The target is a thioredoxin peroxidase from Acidobacteriota.

Target sequence: MGGVLSAHPVAGPQLGDLAPDFDLPALFAGVKKRFRLSEQNAKKTLVLAFYPLNWDPVSANQIVKYQVEREKVALRGAEVVGISVDSIMNTTAWEREIGPLDFPLCSDFWPHGEVSRKYGAFREQEPYAGASERGIFVVDRNGRIAFRKIYTLEQAPELDEALETLGRL

Starting minibinder sequence: MEKAKELAKELFETYIKFDSKMKKEIKEAFENGDDPEELIEEVESYKFQNNLHIRSIESYLKEI

The two are predicted to dock like this:
């Protein structure tokens, strides 16, 4: 029973599908709170950014860049939400290193990778088996997927395509 | 230069940083008398992350 059986060639929500709801612990500016997708999406369009690991330099570049660019996202009525399989204690320690963030980082550790699996963004293959993919999903005001893309592990995803989608909403 | 070798090196550096910081955090949680169920979760997460880093480093090195 292994990761070979977990492949989903068309796994996760596709364009136009309802985004799977979830309720995860999250870190908001150093404070632990719960994040429920449906509750937050009622307020704003969301840019879900799955990433594999805290402390990883590519992930740090990704998250810090999204903080730098958050105003562009906000001007389009949206908010970034980071998701990884790291625990909240891990993420708390990491935020002390990369600086304060003005968007939440959610922990998909327990049940392990459950949300990442629902989004087709869970890795079964090495390297990084058991972590999330680098995936970006835009959830529009109707709760539907307006953009989705899985990127390579080695590249911090640019927000250009997501920002373009946001501009059309 | 192999991109995989560079990635393995970077992941090892990430692992060192993660390991150092998390040992400190978990030790402090024990000293502070944190909830045992939360401590169990953090120890399991630490174990998972150690295994993930080691396996991934090995995976990159095997591609060389």
């Amino acid at each position: 029973m292994g990761g070979v059986l977990s492949a989903h060639p068309v796994a996760g929500p596709q364009l136009g599908d309802l985004a799977p709801d979830f309720d995860l612990p999250a870190l908001f500016a150093g404070v632990k709170k719960r994040f429920r997708l449906s509750e937050q999406n009622a307020k704003k369009t969301l840019v879900l950014a799955f990433y594999p690991l805290n402390w990883d330099p590519v992930s740090a570049n990704q998250i810090v860049k999204y903080q730098v660019e958050r105003e562009k996202v906000a001007l389009r009525g949206a908010e970034v939400v980071g998701i990884s399989v790291d625990s909240i204690m891990n993420t708390t320690a990491w935020e002390r290193e990369i600086g304060p963030l003005d968007f939440p980082l959610c922990s998909d550790f327990w049940p392990h990778g459950e949300v990442s699996r629902k989004y087709g963004a869970f890795r079964e293959q090495e390297p990084y088996a058991g972590a999330s993919e680098r995936g970006i999903f835009v959830v529009d005001r109707n709760g539907r997927i307006a953009f989705r893309k899985i990127y390579t592990l080695e590249q911090a995803p640019e927000l250009d395509e997501a920002l373009e989608t946001l501009g059309r909403l | 230069m192999e991109k995989a070798k560079e990635l393995a090196k970077e992941l090892f550096e990430t692992y060192i940083k993660f390991d150092s910081k998390m040992k400190k955090e978990i030790k402090e949680a024990f000293e502070n008398g944190d909830d045992p169920e939360e401590l169990i979760e953090e120890v399991e997460s630490y174990k998972f992350q150690n295994n993930l880093h080691i396996r991934s480093i090995e995976s990159y090195l095997k591609e060389i």

All structures and binding outcomes here are computational predictions, and none has been measured.

## Design 1

Problem: Each design alters the parent sequence, the best binder so far. How does the starting sequence respond to Glu25Lys + Glu44Ile + Arg55Tyr?

Solution: It ranks far lower and cannot be placed reliably on the target. Glu25 formed a salt bridge with target Arg96, and Arg55 with target Glu126. Removing these charge pairs could be costly, but no swap is isolated.

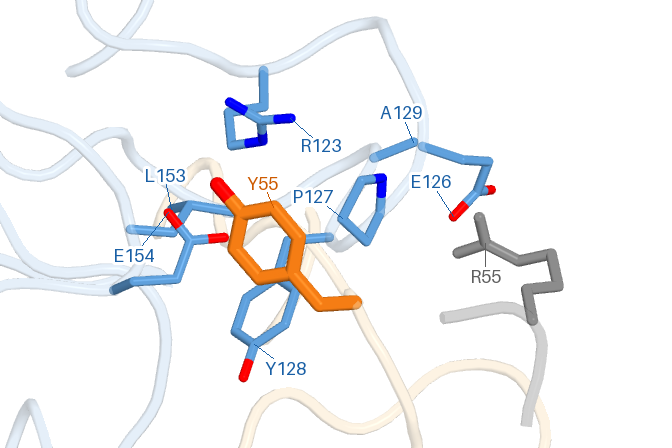
Arg55Tyr laid onto the parent's pose near target Glu126 and Ala129, with the old side chain gray, the new one orange and target residues blue. Only one of the repeated predictions is pictured each time, with dashes for its possible hydrogen bonds; some don't hold up in repeat predictions, and the text doesn't count them.

## Design 2

Problem: What follows from Lys17Ala + Met22Glu + Ile26Val, all in the first helix?

Solution: A large loss is predicted, with no dependable binding arrangement. Lys17 lay against target Trp55, Met22 against target Met89 and Asn90, and Ile26 grazed target Met89. Shortening side chains and adding charge may weaken this largely nonpolar contact.

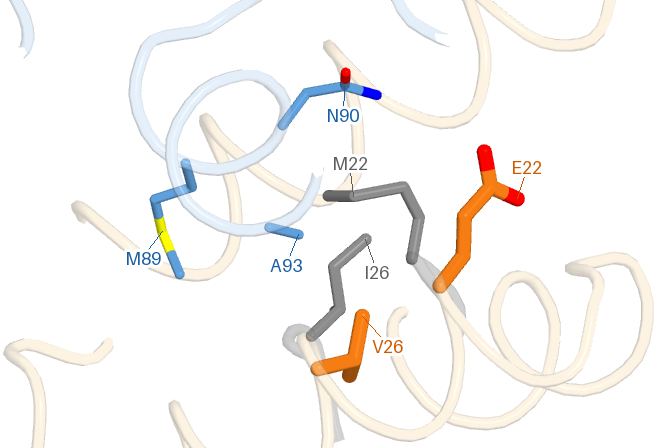
Met22Glu and Ile26Val near target Met89, Asn90 and Ala93.

## Design 3

Problem: How does Glu44Ile, in the second helix, fare alone?

Solution: The calculation strongly disfavors it. Glu44 only brushed target Phe109, and isoleucine makes no lasting contact. Elsewhere, binder Leu7, Leu11 and Ser56 lose packing, while Ser45 and Gln49 gain hydrogen bonds. The local contacts do not explain so large a drop, but this swap could have sufficed to undermine design 1.

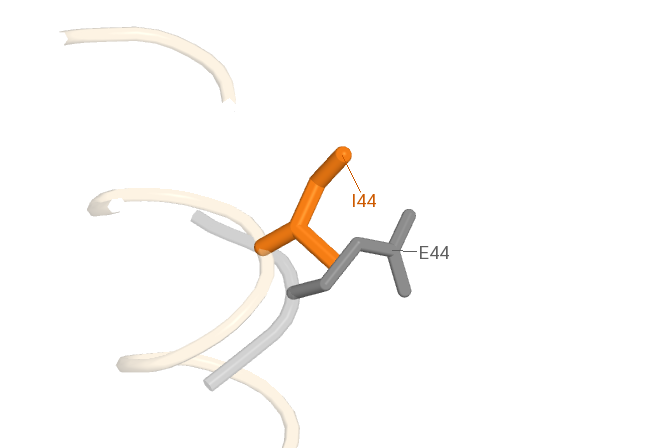
Glu44Ile, with no target residue close enough to draw.

## Design 4

Problem: What does Leu7Arg do near the start of the first helix?

Solution: This design is expected to be a stronger binder, and it becomes the parent sequence. Leu7 rested against target Glu154. Arginine keeps that packing and adds a salt bridge, so its positive charge probably suits this acidic neighbor better.

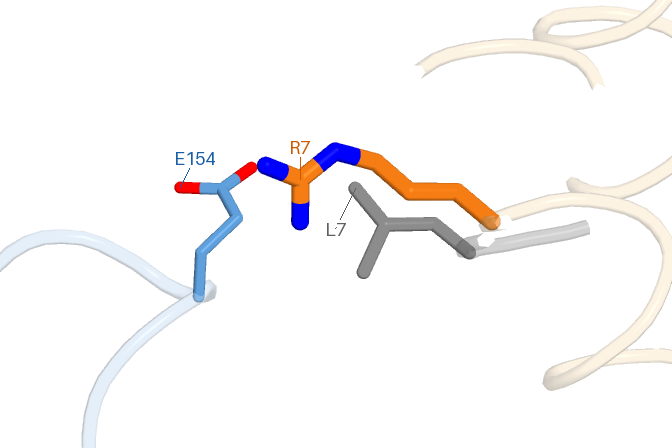
Leu7Arg beside target Glu154.

## Design 5

Problem: Where does Ile26Lys + Glu44Arg + Tyr60Ile rank?

Solution: It falls far below the parent sequence. Positions 26 and 44 remain marginal to the interface. Tyr60 covered target Pro127 and Tyr128, whereas the smaller isoleucine reaches only the proline. Lost aromatic packing may contribute, though position 44 has already proved sensitive.

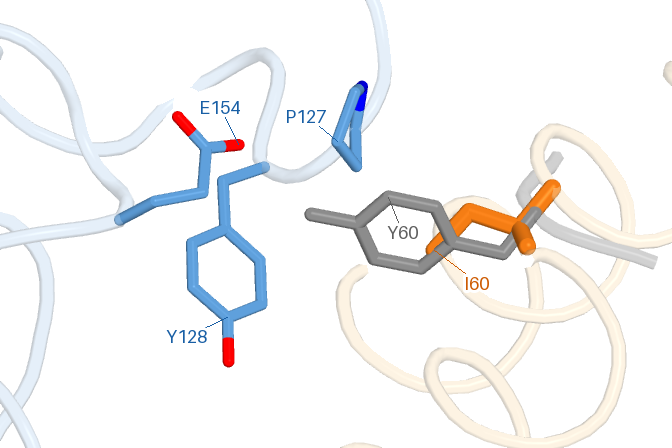
Tyr60Ile near target Pro127, Tyr128 and Glu154.

## Design 6

Problem: Is Glu10Asp + Phe18Tyr + Glu42Met more or less likely to bind?

Solution: Less likely, by the model. The shorter Asp10 no longer reaches target Pro57, and Tyr18 keeps target Trp55 but loses Asn90. Met42 still meets target Met89 but lacks glutamate's hydrogen bond to target Ser87. Binder Ser45 picks up a bond to that serine, apparently without making up for the losses.

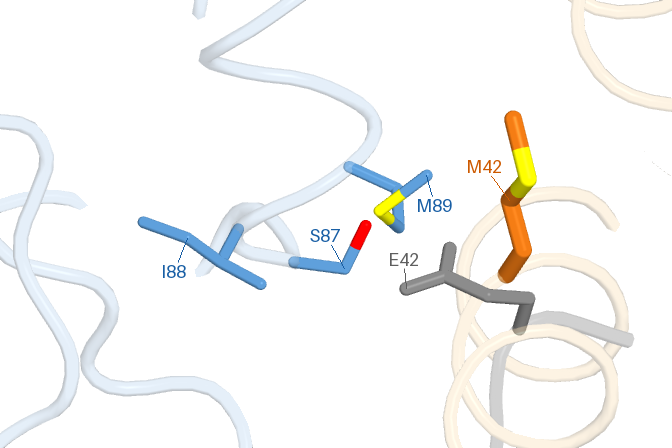
Glu42Met beside target Ser87, Ile88 and Met89.

## Design 7

Problem: Does Glu6Lys, a charge reversal in the first helix, matter?

Solution: The ranking is essentially unchanged, so the parent sequence stays. Neither residue holds a steady contact with the target, which probably explains why either charge is tolerated.

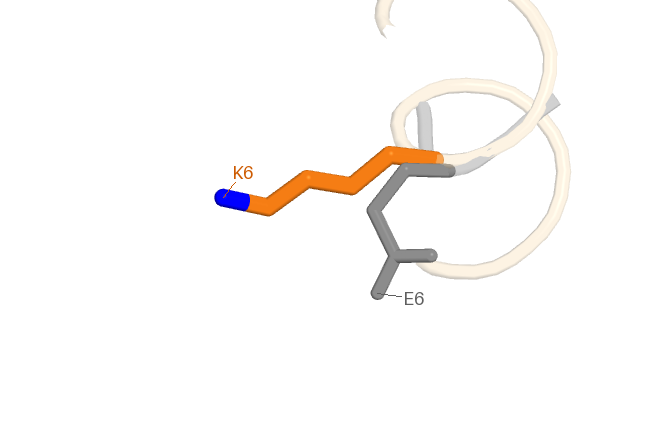
Glu6Lys, with no target residue within drawing range.

## Design 8

Problem: How does the calculation treat Met22Arg + Leu52Ile + Arg55Lys?

Solution: It heavily disfavors them. Arg22 loses methionine's contact with target Met89, and Ile52 trades target Ala131 for Tyr128 and Gly130. Lys55 keeps the charge, but neither the salt bridge to target Glu126 nor the hydrogen bond to the target's Ala129 backbone. Arginine's longer reach and branched tip may be needed to span those partners.

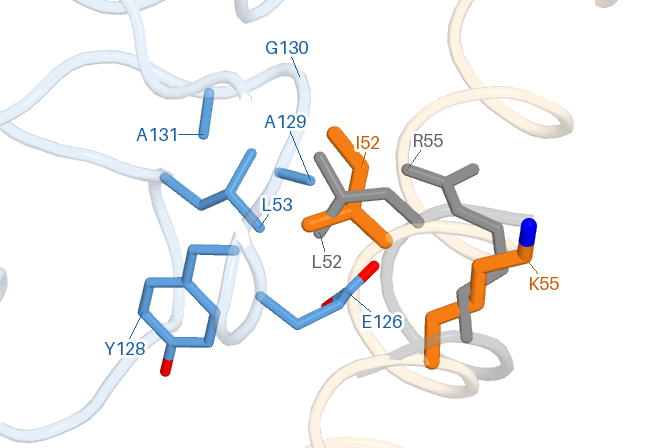
Leu52Ile and Arg55Lys near target Leu53, Glu126, Ala129 and Ala131.

## Design 9

Problem: What comes of Met22Val + Ser45Ala + Ser56Thr?

Solution: The result is a predicted gain, and all three swaps carry forward. Val22 exchanges target Met89 for Trp55 while keeping Asn90, and Ala45 stays against target Phe109. Thr56 preserves the hydrogen bond to the target's Tyr128 backbone and now packs on that residue instead of Pro127.

Binder Arg7 also moves from target Glu154 to a salt bridge with target Asp56 and a hydrogen bond with target Tyr128. A closer overall fit is plausible, but no single swap can take the credit.

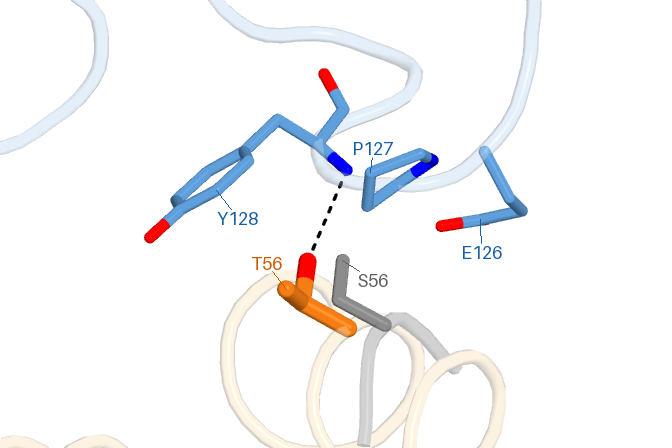
Ser56Thr beside target Glu126, Pro127 and Tyr128.

## Design 10

Problem: How does Thr14Ala + Phe48Val + Gln49Ile compare with the parent sequence?

Solution: It ranks higher and becomes the new parent sequence. Ala14 maintains contact with target Trp55, while Val48 keeps target Phe109 and gives up His112. Gln49 hydrogen-bonded to the target's Val85 backbone; isoleucine instead nestles against target Leu53, Val85 and Phe109. Filling that hydrophobic patch is a likely benefit, although the two smaller side chains may also help.

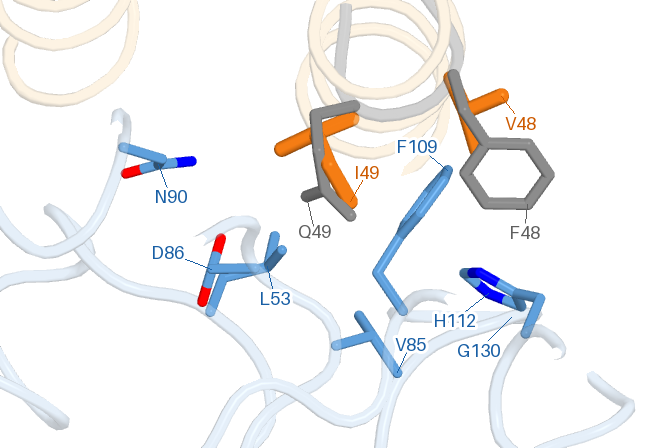
Gln49Ile and Phe48Val near target Leu53, Val85, Phe109 and His112.

## Design 11

Problem: What is the effect of Ser59Ala, late in the second helix?

Solution: Predicted binding is about the same, and the swap is not kept. Both small residues lie against target Glu126 and Pro127, suggesting that the serine hydroxyl adds little.

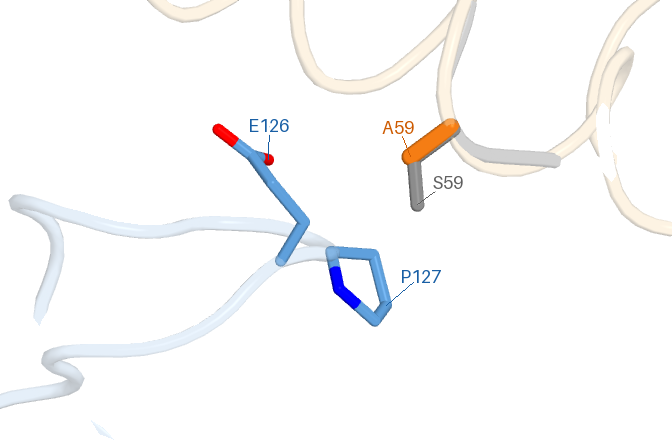
Ser59Ala next to target Glu126 and Pro127.

## Design 12

Problem: Would Arg7Ile + Lys17Tyr + Glu42Val be a stronger or weaker binder?

Solution: It is expected to be much weaker. Ile7 loses arginine's links to target Asp56 and Tyr128. Val42 still touches target Met89 but drops the hydrogen bonds to its backbone and to target Ser87. Tyr17 gains a hydrogen bond to target Glu97, which seems too little to replace those polar anchors.

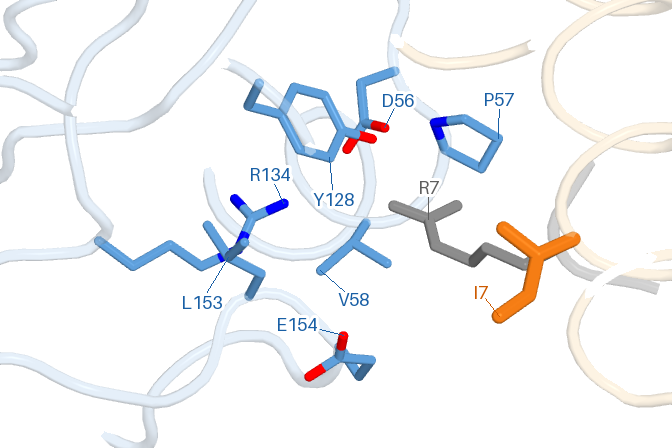
Arg7Ile near target Asp56, Tyr128, Arg134 and Glu154.

## Design 13

Problem: What happens with His53Phe, an exchange of rings in the second helix?

Solution: The model predicts a large loss. Histidine sat against target Leu53, whereas phenylalanine only skims target Leu53, Asn54 and Trp55. Binder Glu38 also loses its salt bridge to target Lys32. The larger, nonpolar ring may fit poorly here and disturb distant contacts.

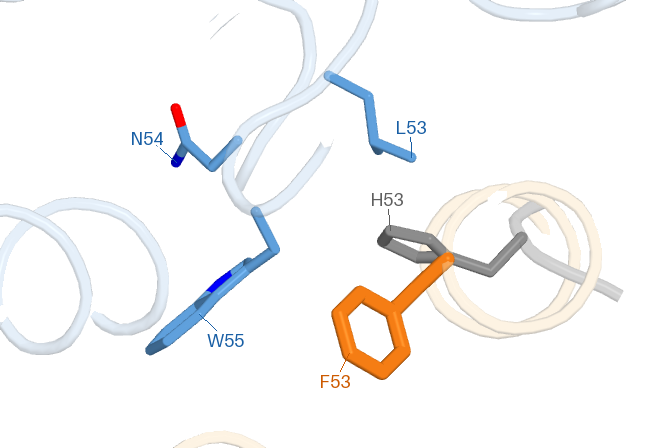
His53Phe beside target Leu53, Asn54 and Trp55.

## Design 14

Problem: Does the calculation favor Leu39Met + Leu52Glu + Arg55Lys?

Solution: No, the design ranks lower. Met39 makes fuller contact with target Met89. Glu52 hydrogen-bonds to target His112 but gives up leucine's packing on target Leu53, Tyr128 and Ala131, and Lys55 again lacks arginine's polar links. Either loss could outweigh the new contacts.

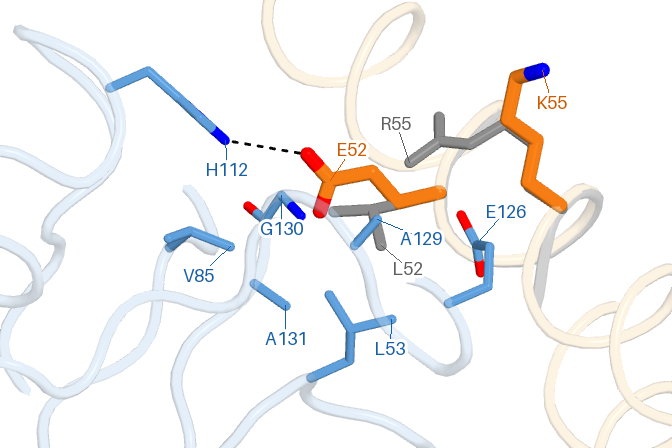
Leu52Glu and Arg55Lys near target Leu53, His112, Glu126 and Ala131.

## Design 15

Problem: How does the parent sequence respond to Ile49Arg alone?

Solution: Binding becomes far less likely by the model, which finds no convincing placement. Isoleucine occupied the patch formed by target Leu53, Val85 and Phe109. A long, charged side chain is probably hard to accommodate there.

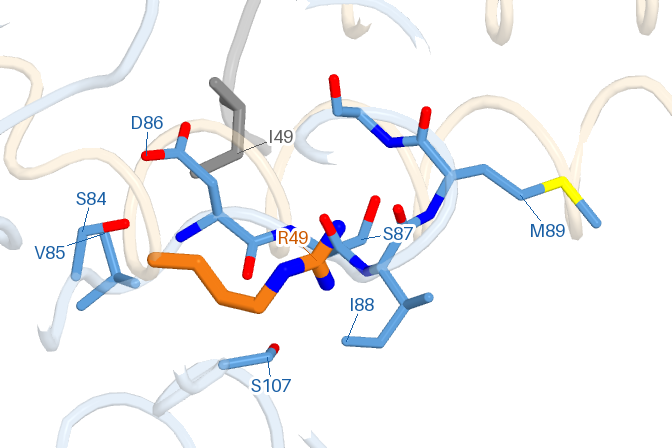
Ile49Arg laid onto the parent's pose near target Val85, Asp86 and Asn90.

## Design 16

Problem: What is predicted for Glu42Ala + Ile49His + Arg55Leu?

Solution: A weaker binder is expected. Ala42 and Leu55 cannot make the polar links of the side chains they replace. His49 leaves target Leu53 and Phe109, hydrogen-bonding instead to the target's Val85 backbone and Asn90. As with the original glutamine, a neutral polar residue can apparently be housed here, though it leaves the hydrophobic patch underused.

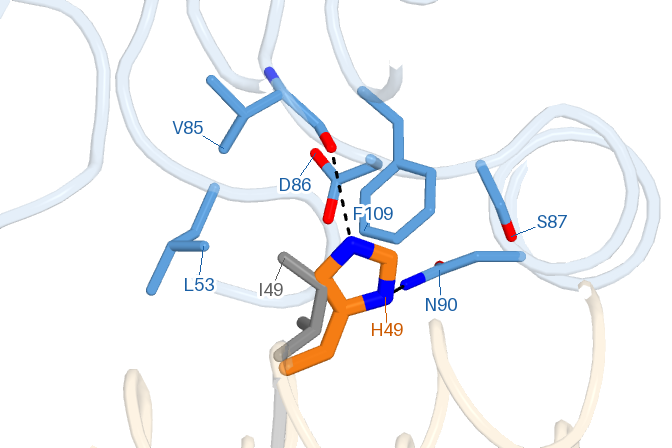
Ile49His among target Leu53, Val85, Asp86, Ser87, Asn90 and Phe109.

## Design 17

Problem: How does Ala14Pro + Ile49Asp + Arg55His fare?

Solution: It is strongly disfavored, and its position on the target is uncertain. Proline may distort the first helix where it meets target Trp55, aspartate brings charge to the hydrophobic patch, and histidine may fall short of target Glu126. Their separate effects are unknown.

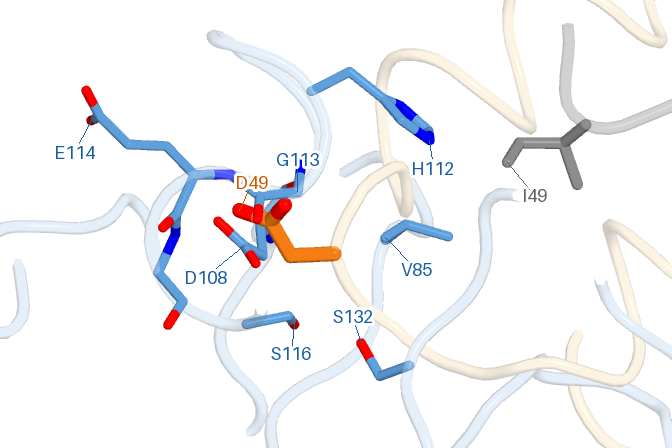
Ile49Asp laid onto the parent's pose near target Val85, Asp108 and His112.

## Design 18

Problem: Where does Glu38Asp + Ile49Leu + Arg55Phe rank?

Solution: It ranks much lower, without a trustworthy bound structure. Shortening Glu38 may break its salt bridge to target Lys32, and Phe55 cannot form one with target Glu126. Leu49 stays hydrophobic but changes shape; this combination cannot show whether it would work alone.

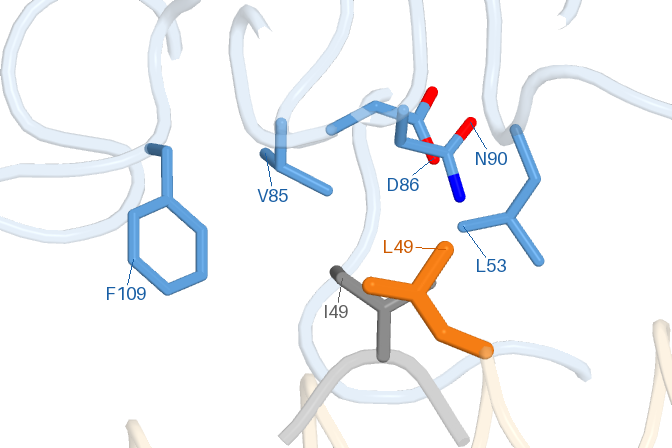
Ile49Leu near target Leu53, Val85 and Phe109.

## What the predictions favor

Design 10 is the best overall, ranking far above the start with a confidently predicted interface. It carries Leu7Arg + Thr14Ala + Met22Val + Ser45Ala + Phe48Val + Gln49Ile + Ser56Thr.

Final sequence: MEKAKERAKELFEAYIKFDSKVKKEIKEAFENGDDPEELIEEVEAYKVINNLHIRTIESYLKEI

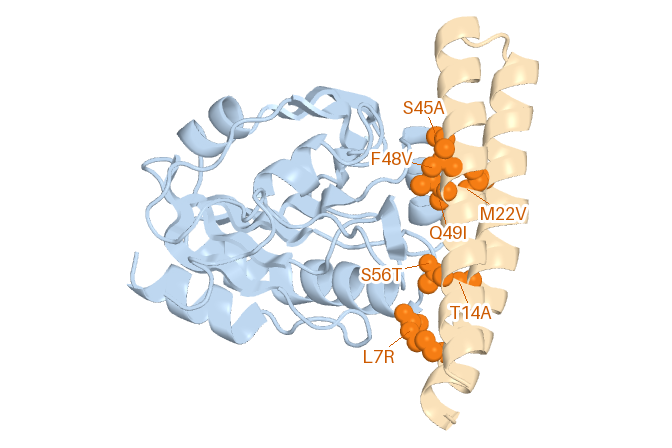
The whole final complex, with the target pale blue, the binder pale orange and side chains that differ from the start as orange spheres.

The predictions favor compact nonpolar side chains against the target's hydrophobic surfaces. Binder Ala14, Phe18 and Val22 gather around target Trp55. Binder Ala45, Val48 and Ile49 cover target Phe109, with Ile49 and Leu52 also meeting target Leu53. Binder Thr56 and Tyr60 hold target Tyr128.

Around this packing, they favor long charged side chains with matching partners. Binder Arg7 pairs with target Asp56, Lys21 with target Glu97, Glu25 with target Arg96, Glu38 with target Lys32, and Arg55 with target Glu126, while binder Glu42 hydrogen-bonds to target Ser87 and Met89. Only Arg7 has support from a single swap; every design replacing Glu42 or Arg55 ranks lower, but always with other changes present.

The clearest things to avoid in the binder are arginine at 49, phenylalanine at 53 and isoleucine at 44, each a large predicted loss alone. Charge at 22 or 52 also looks unfavorable, on weaker evidence, whereas positions 6 and 59 tolerate the swaps tried.